Substitutions in a nanobody against a Tse2 toxin domain protein

The target was a Tse2 ADP-ribosyltransferase toxin domain-containing protein from Cyanobacteriota.

Target sequence, possibly one domain of the protein: MKKTPVDLYRRGSANSPKMDNVRPNKDVAVYENNDELWVMETVGGESPGGISTFSKLGKGKNWWKLDANTEIPVEVELINDHSYHWLWKPRHNMPLSKYKAALTSIANSFKKVS

Starting nanobody, numbered sequentially along the chain: EVQLVESGGGLVQPGRSLTLSCAASGFDVSDYLMGWYRQAPGKQRELVAAIKRDSTNVADSVKGRFTISRDNAKNSIYLQMNSLRPEDTALYYCARFERGSSEPSPIVWGQGTQVTVSS

Modelled complex:
């Protein structure tokens, strides 16, 4: 069971860390499979390769914190791809809805800190 | 100036093969995640294959038929397309993914090369 190694932060809205606000070809690469959008695991941490979080708190309002040692959904892999940037990468190709559902499950563990 | 120039498209019969090439300039392909996208009329542009270092992945619909590769000496990537089907008909784009940032990063696109699979 893999767990987050550091505290992570994400700027969202007043009411949500927006972890499940996944935009095709902006946050993840997509392709069509049987008339359904799927995310492709892109074998790296480049954008669009997953939803972003940061190990440093940023400026401004609406920052949300995920404490270290939080269980990572099996559908995703958490990668420190550069500096303070931590990417929630799909572990393999999957329906976009399945990737969103995994991120929704982790979104409930964030708490607003600014 | 960063450029991606695709070539190798054409009209082919079902079951035949084509190799697409993408010559890159202004950067080293070995430093980036690179990919091939395609777009058919009326459809969303989709990632077909991606390569970084020695790792590759492809869309499920082309698995076993399409292979992406890289030649660092020619600063190029390739898409080998075997067992072509009419549904593979599309404009194919070479793409360079940007390194991650706090905002969505734009994909750098080539101009595309047309592949038409028809009897």
């Amino acid at each position: 069971m893999k767990k987050t190694p550091v505290d992570l932060y994400r700027r969202g809205s007043a009411n949500s860390p927006k972890m499940d606000n996944v935009r095709p070809n902006k946050d993840v690469a997509v392709y069509e499979n049987n008339d359904e959008l799927w995310v492709m695991e892109t074998v790296g941490g480049e954008s669009p390769g997953g939803i972003s979080t940061f190990s440093k708190l940023g400026k401004g309002k609406n920052w949300w914190k995920l404490d270290a040692n939080t269980e990572i959904p099996v559908e995703v892999e958490l990668i420190n791809d550069h500096s303070y940037h931590w990417l929630w990468k799909p572990r393999h190709n999957m329906p976009l809805s399945k990737y969103k559902a995994a991120l929704t499950s982790i979104a409930n563990s964030f708490k607003k800190v600014s | 100036e960063v450029q991606l120039v695709e070539s190798g498209g054409g009209l082919v019969q079902p079951g035949r093969s084509l190799t697409l090439s993408c010559a890159a300039s202004g950067f080293d392909v070995s430093d980036y995640l690179m990919g091939w996208y395609r777009q058919a009329p009326g459809k969303q542009r989709e990632l077909v294959a991606a390569i970084k270092r020695d790792s590759t992945n492809v869309a499920d619909s082309v698995k076993g038929r399409f292979t992406i590769s890289r030649d660092n000496a020619k600063n190029s990537i390739y898409l080998q397309m075997n067992s072509l089907r009419p549904e593979d008909t599309a404009l194919y784009y070479c793409a360079r993914f940007e390194r991650g940032s706090s905002e969505p990063s734009p994909i750098v696109w080539g101009q595309g090369t047309q592949v038409t699979v028809s009897s």

All structures and binding outcomes here came from computational prediction rather than measurement.

Modeling suggested that, upon S102→D and I107→P in CDR3, the binder gained a great deal of affinity for the target. D102 kept the serine's contact with target F54 and added a hydrogen bond to target H82, a natural partner for a carboxylate. P107 rested against target P48 as the isoleucine had, and its ring may have stiffened the loop. The substitutions came together, so neither could take sole credit. Both were carried forward as the running best.

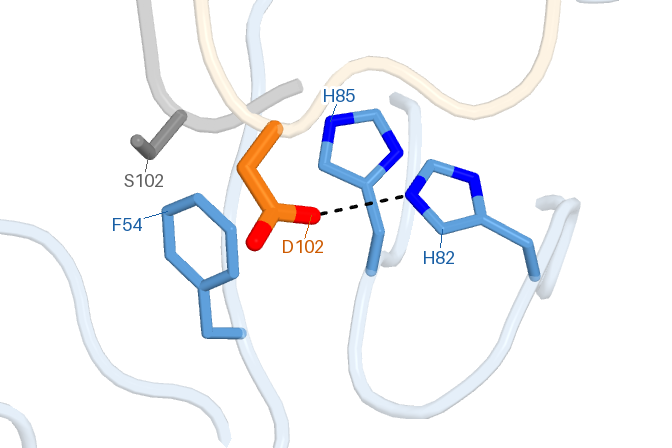
S102→D beside target F54, H82 and H85, with the old side chain gray, the new one orange and the target's residues blue. Only one of the repeated predictions is pictured each time, with dashes for its possible hydrogen bonds; only those that persist from model to model count as bonds in the text.

Once A50→N in CDR2 and S105→Y in CDR3 were introduced, the predicted interaction weakened sharply. A50 had sat against target T42, and the backbone of S105 had hydrogen-bonded to target S47. The variant could not be placed reliably on the target, leaving no new contacts to inspect. Both replacements were larger, so crowding was plausible at either site. The pair was dropped.

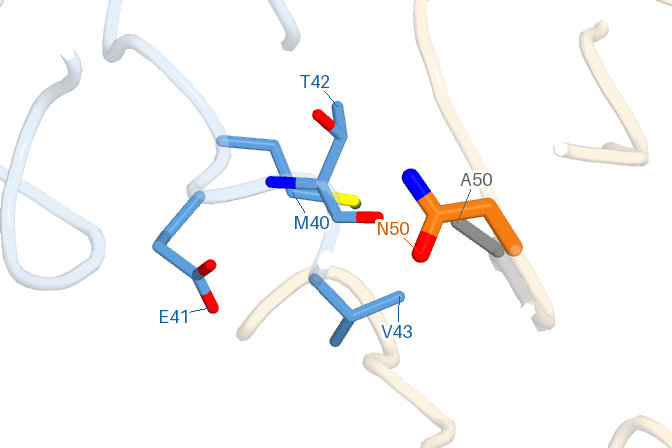
A50→N overlaid on the earlier design's pose, near target M40, E41, T42 and V43.

Introduced into the running best, S55→M in CDR2 and S101→N in CDR3 produced a large loss in predicted binding. S55 had lain against target V43, while S101 only grazed target H82 and H85. Methionine might seem a good neighbor for valine, but no dependable complex emerged, and the loss could not be assigned to either substitution. Neither was kept.

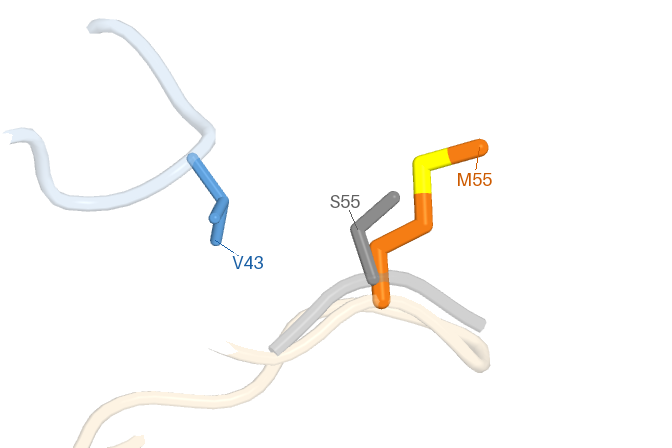
S55→M overlaid on the earlier design's pose, near target V43.

G100→W in CDR3 made predicted binding weaker. The glycine backbone had hydrogen-bonded to target H82. Tryptophan made a backbone hydrogen bond with target G45, lay against target F54, H82 and H85, and hydrogen-bonded to that last histidine. Meanwhile, binder D102 lost both its packing against target F54 and its bond to target H82. The large ring apparently took over a patch that its neighbor had already served well, and glycine stayed.

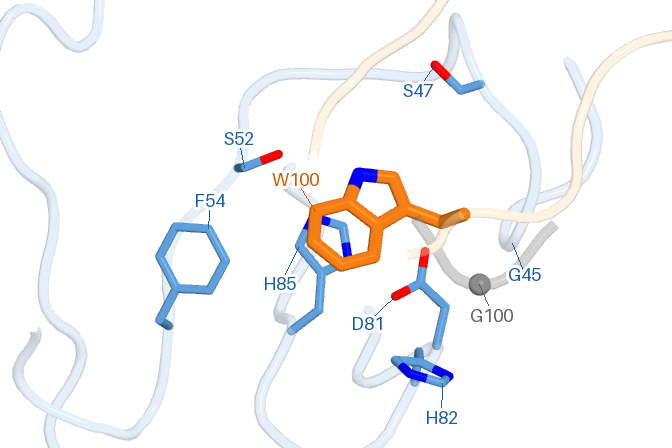
G100→W with target G45, F54, H82 and H85 among the surrounding residues.

Swapped into the running best, the P107→V change in CDR3 severely impaired modeled binding. Proline had packed against target P48, whereas the valine variant had no trustworthy placement. Valine is similarly small and nonpolar but lacks the ring that restrains the backbone. This suggested that proline's effect on loop shape mattered, and it was retained.

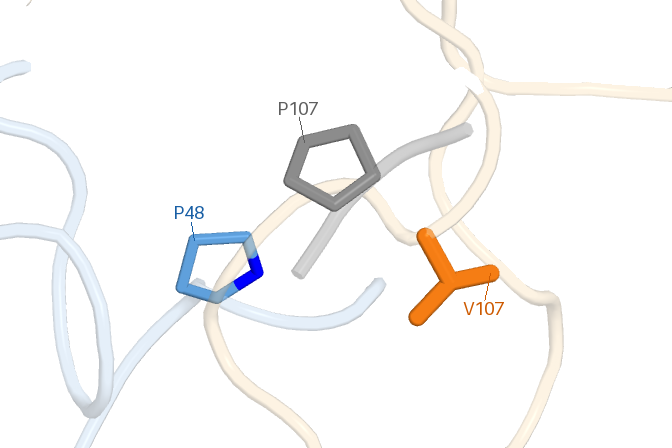
P107→V overlaid on the earlier design's pose, near target P48.

Modeling suggested that, upon S101→D in CDR3, the binder lost much of its affinity. Like the serine, the aspartate only brushed target H82 and H85, with a similarly faint contact to target F54. The clearer changes were next door: binder R99 now leaned on target H82, and binder D102 lost its hydrogen bond to that histidine. Adjacent negative charges may have rearranged the loop tip. The variant was set aside.

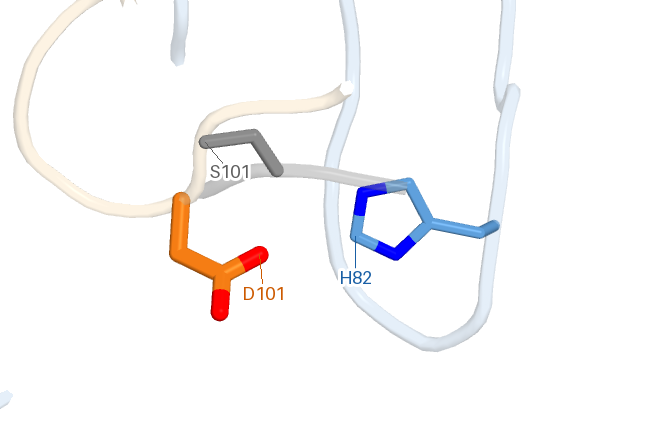
S101→D shown with target H82.

Once G100→S was introduced in CDR3, the computed interaction weakened greatly. Serine hydrogen-bonded to target D81, but the bonds that the glycine backbone and binder D102 had made to target H82 were gone. Since even a small side chain fared badly, the loop probably relied on backbone angles most accessible to glycine. The running best was unchanged.

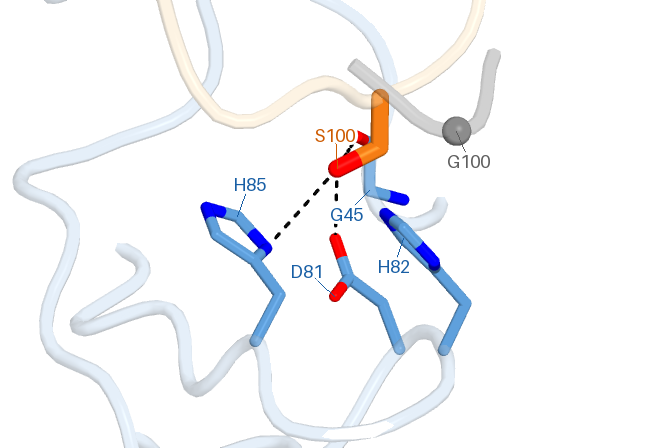
G100→S shown with target G45, D81, H82 and H85.

Introduced into the running best, S105→F in CDR3 produced a steep drop in predicted binding and was discarded. Serine's backbone had bonded to target S47, and with phenylalanine the model found no convincing arrangement of the complex. A bulky ring may have kept this stretch from approaching the target loop. That made the earlier tyrosine here more suspect, without clearing its companion, A50→N.

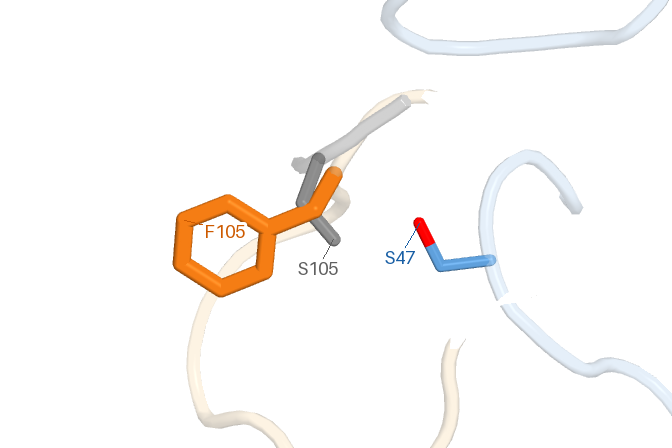
S105→F shown with target S47.

A59→Y in CDR2 made modeled binding far weaker. The alanine had nestled against Y31, on a strand of the target. Tyrosine could in principle stack with that ring, but the variant's position on the target was too uncertain to interpret. The likeliest reading was that the site had room for a methyl group and little more, and alanine remained.

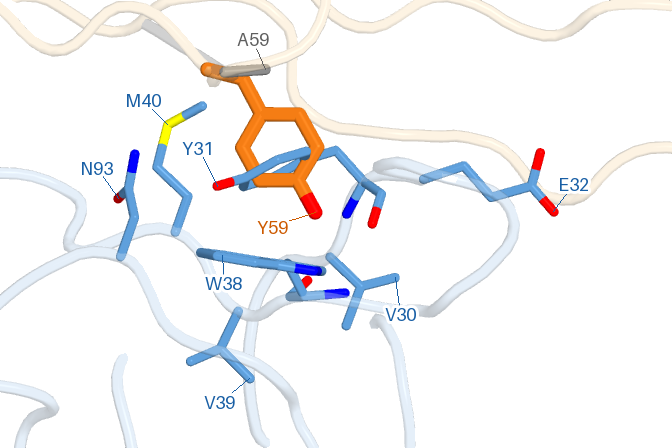
A59→Y overlaid on the earlier design's pose, with target residues including Y31, W38, M40 and N93.

Swapped into the running best, the K52→I change in CDR2 impaired predicted binding. Lysine had lain along target E46 and formed a salt bridge with it. The variant docked differently, with isoleucine against target A29, M40 and P48. Those nonpolar partners suited isoleucine, but the new arrangement seemingly did not make up for the lost charge pair, which may have helped orient the binder. Lysine was kept.

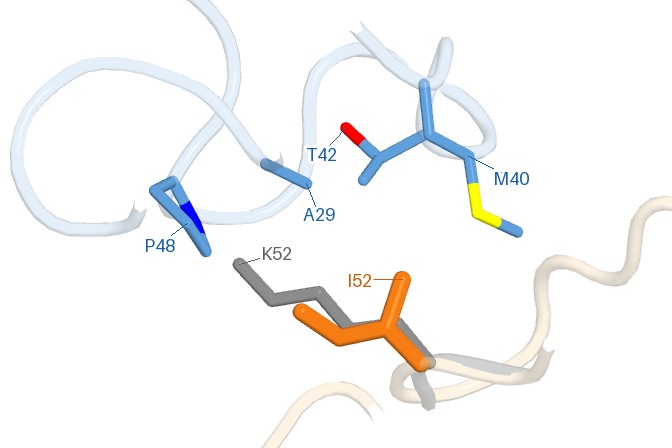
K52→I with the old binder overlaid on the new pose, near target A29, M40, T42 and P48.

Modeling suggested that, upon S101→P in CDR3, the binder's affinity fell substantially. Where serine had only skimmed target H82 and H85, the proline backbone hydrogen-bonded to H82, while binder D102 again lost its own bond there. Serine thus appeared to matter more for the loop geometry it allowed than for anything it touched, and it stayed.

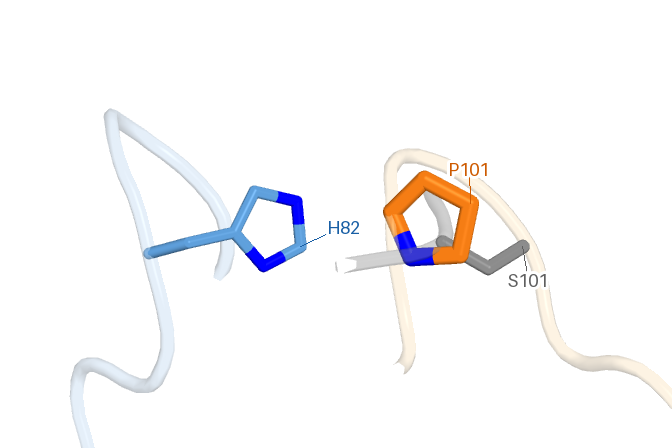
S101→P shown with target H82.

Once R99→G was introduced in CDR3, the predicted interaction became much weaker. Arginine had made only glancing contact with target E46, yet the glycine variant yielded no reliable complex. The contacts did not explain so large a loss, although added loop flexibility was one possibility. The substitution was not carried forward.

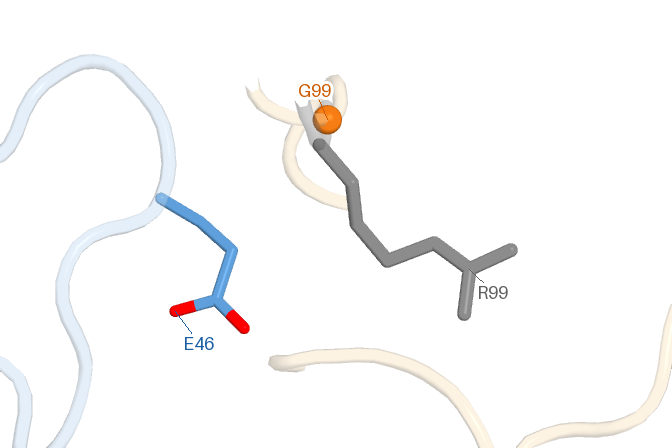
R99→G overlaid on the earlier design's pose, near target E46.

Introduced into the running best, L33→K in CDR1 and D102→Q in CDR3 produced a heavy loss in computed binding. Leucine had touched target T42 and E46. Lysine reached further, packing along target T42, V43 and G44, hydrogen-bonding to their backbones and forming a salt bridge with target E46. Glutamine stayed against target F54 but lacked the bond to target H82, and binder F97 lost contact with target E46. Those losses may have outweighed lysine's new contacts, but neither substitution was tested alone. Both were dropped.

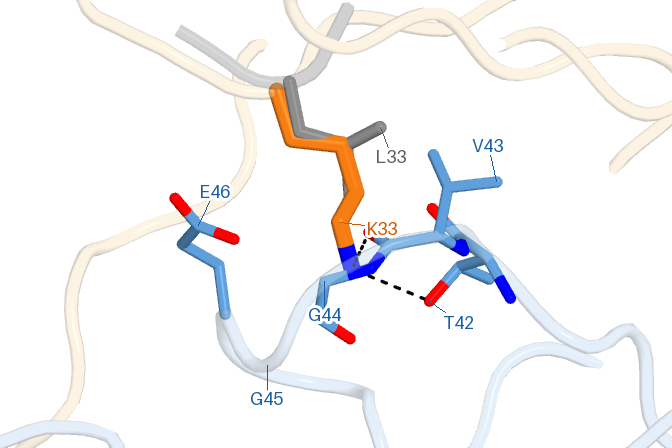
L33→K beside the target loop from T42 to E46.

G100→E in CDR3 made predicted binding much weaker. In place of glycine's backbone bond to target H82, glutamate formed a backbone bond with target G45 and packed against target G45, H82 and H85. It also brought a negative charge close to target D81. Repulsion may have added to the cost of giving up glycine, which tryptophan and serine had also failed to replace. Glycine remained.

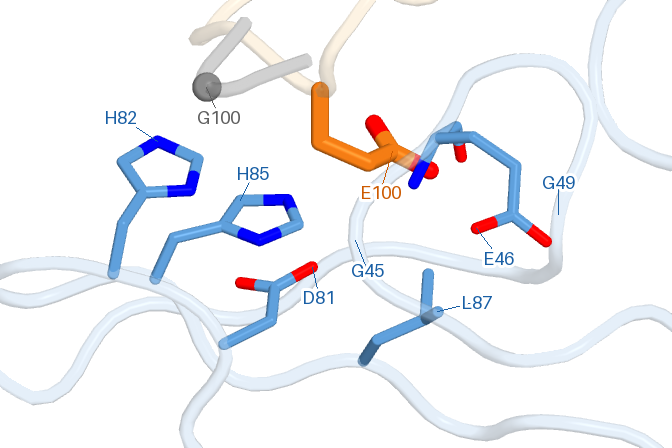
G100→E with target residues including G45, D81, H82 and H85.

Swapped into the running best, the L33→T change in CDR1 boosted predicted binding. Leucine had offered only packing against target T42 and E46. Threonine gave up the former contact, kept the latter and added a hydrogen bond to that glutamate, suggesting that a small hydroxyl side chain suited this polar spot. Elsewhere, binder D60 gained a hydrogen bond to target N33, and binder P104 settled against target K26. This variant became the running best.

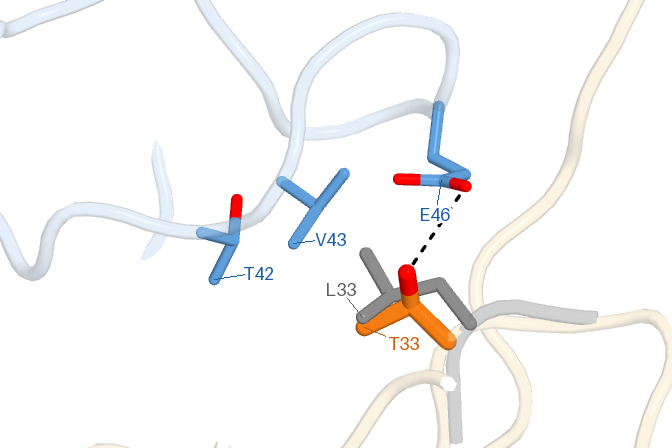
L33→T shown with target T42, V43 and E46.

Modeling suggested that, upon V58→Y in CDR2, the binder gained affinity for the target. Valine and tyrosine made the same backbone hydrogen bond to target N93, so the contacts did not account for the gain. The substitution was carried forward.

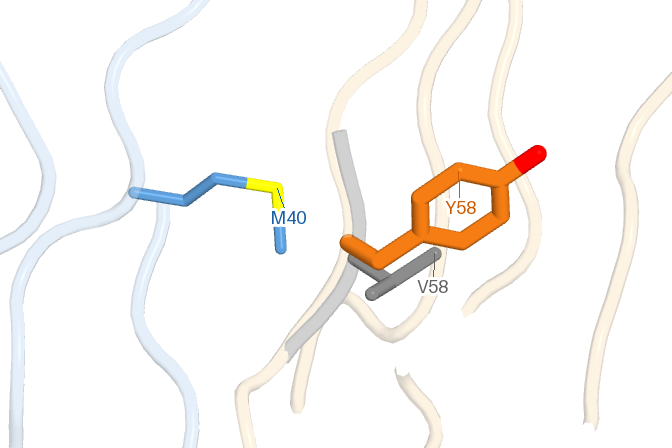
V58→Y shown with target M40.

The best design overall combined L33→T, V58→Y, S102→D and I107→P. It had a confidently modeled interface and was predicted to bind far better than the starting nanobody.

Its sequence: EVQLVESGGGLVQPGRSLTLSCAASGFDVSDYTMGWYRQAPGKQRELVAAIKRDSTNYADSVKGRFTISRDNAKNSIYLQMNSLRPEDTALYYCARFERGSDEPSPPVWGQGTQVTVSS

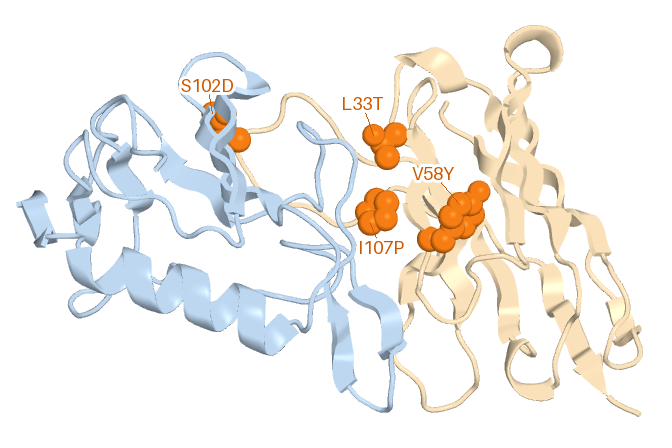
The whole final complex, with the target pale blue, the binder pale orange and the side chains that differ from the start as orange spheres.

Taken together, the predictions favored a CDR3 that held its shape against the target's S47 and P48 and its F54, H82 and H85 patch. On the binder, that meant glycine at 100, serine at 101 and 105, proline at 107, and an aspartate at 102 able to hydrogen-bond to target H82. Binder F97 supplied aromatic packing, and R99 was preferred to glycine despite its light contact. At target E46, the favored partners were a small hydrogen-bond donor at binder position 33 and a positive charge at 52.

The target strand from V30 to N33 was met by the binder's small A59 and by framework residues, including K43 for a salt bridge, L47 for backbone pairing and D60 for a hydrogen bond, though those framework positions were never varied. Tyrosine was preferred to valine at binder position 58. The predictions disfavored aromatic bulk at binder positions 59 and 105, removal of the charge at 52, and every replacement tried at 100 and 101, even those that added contacts of their own.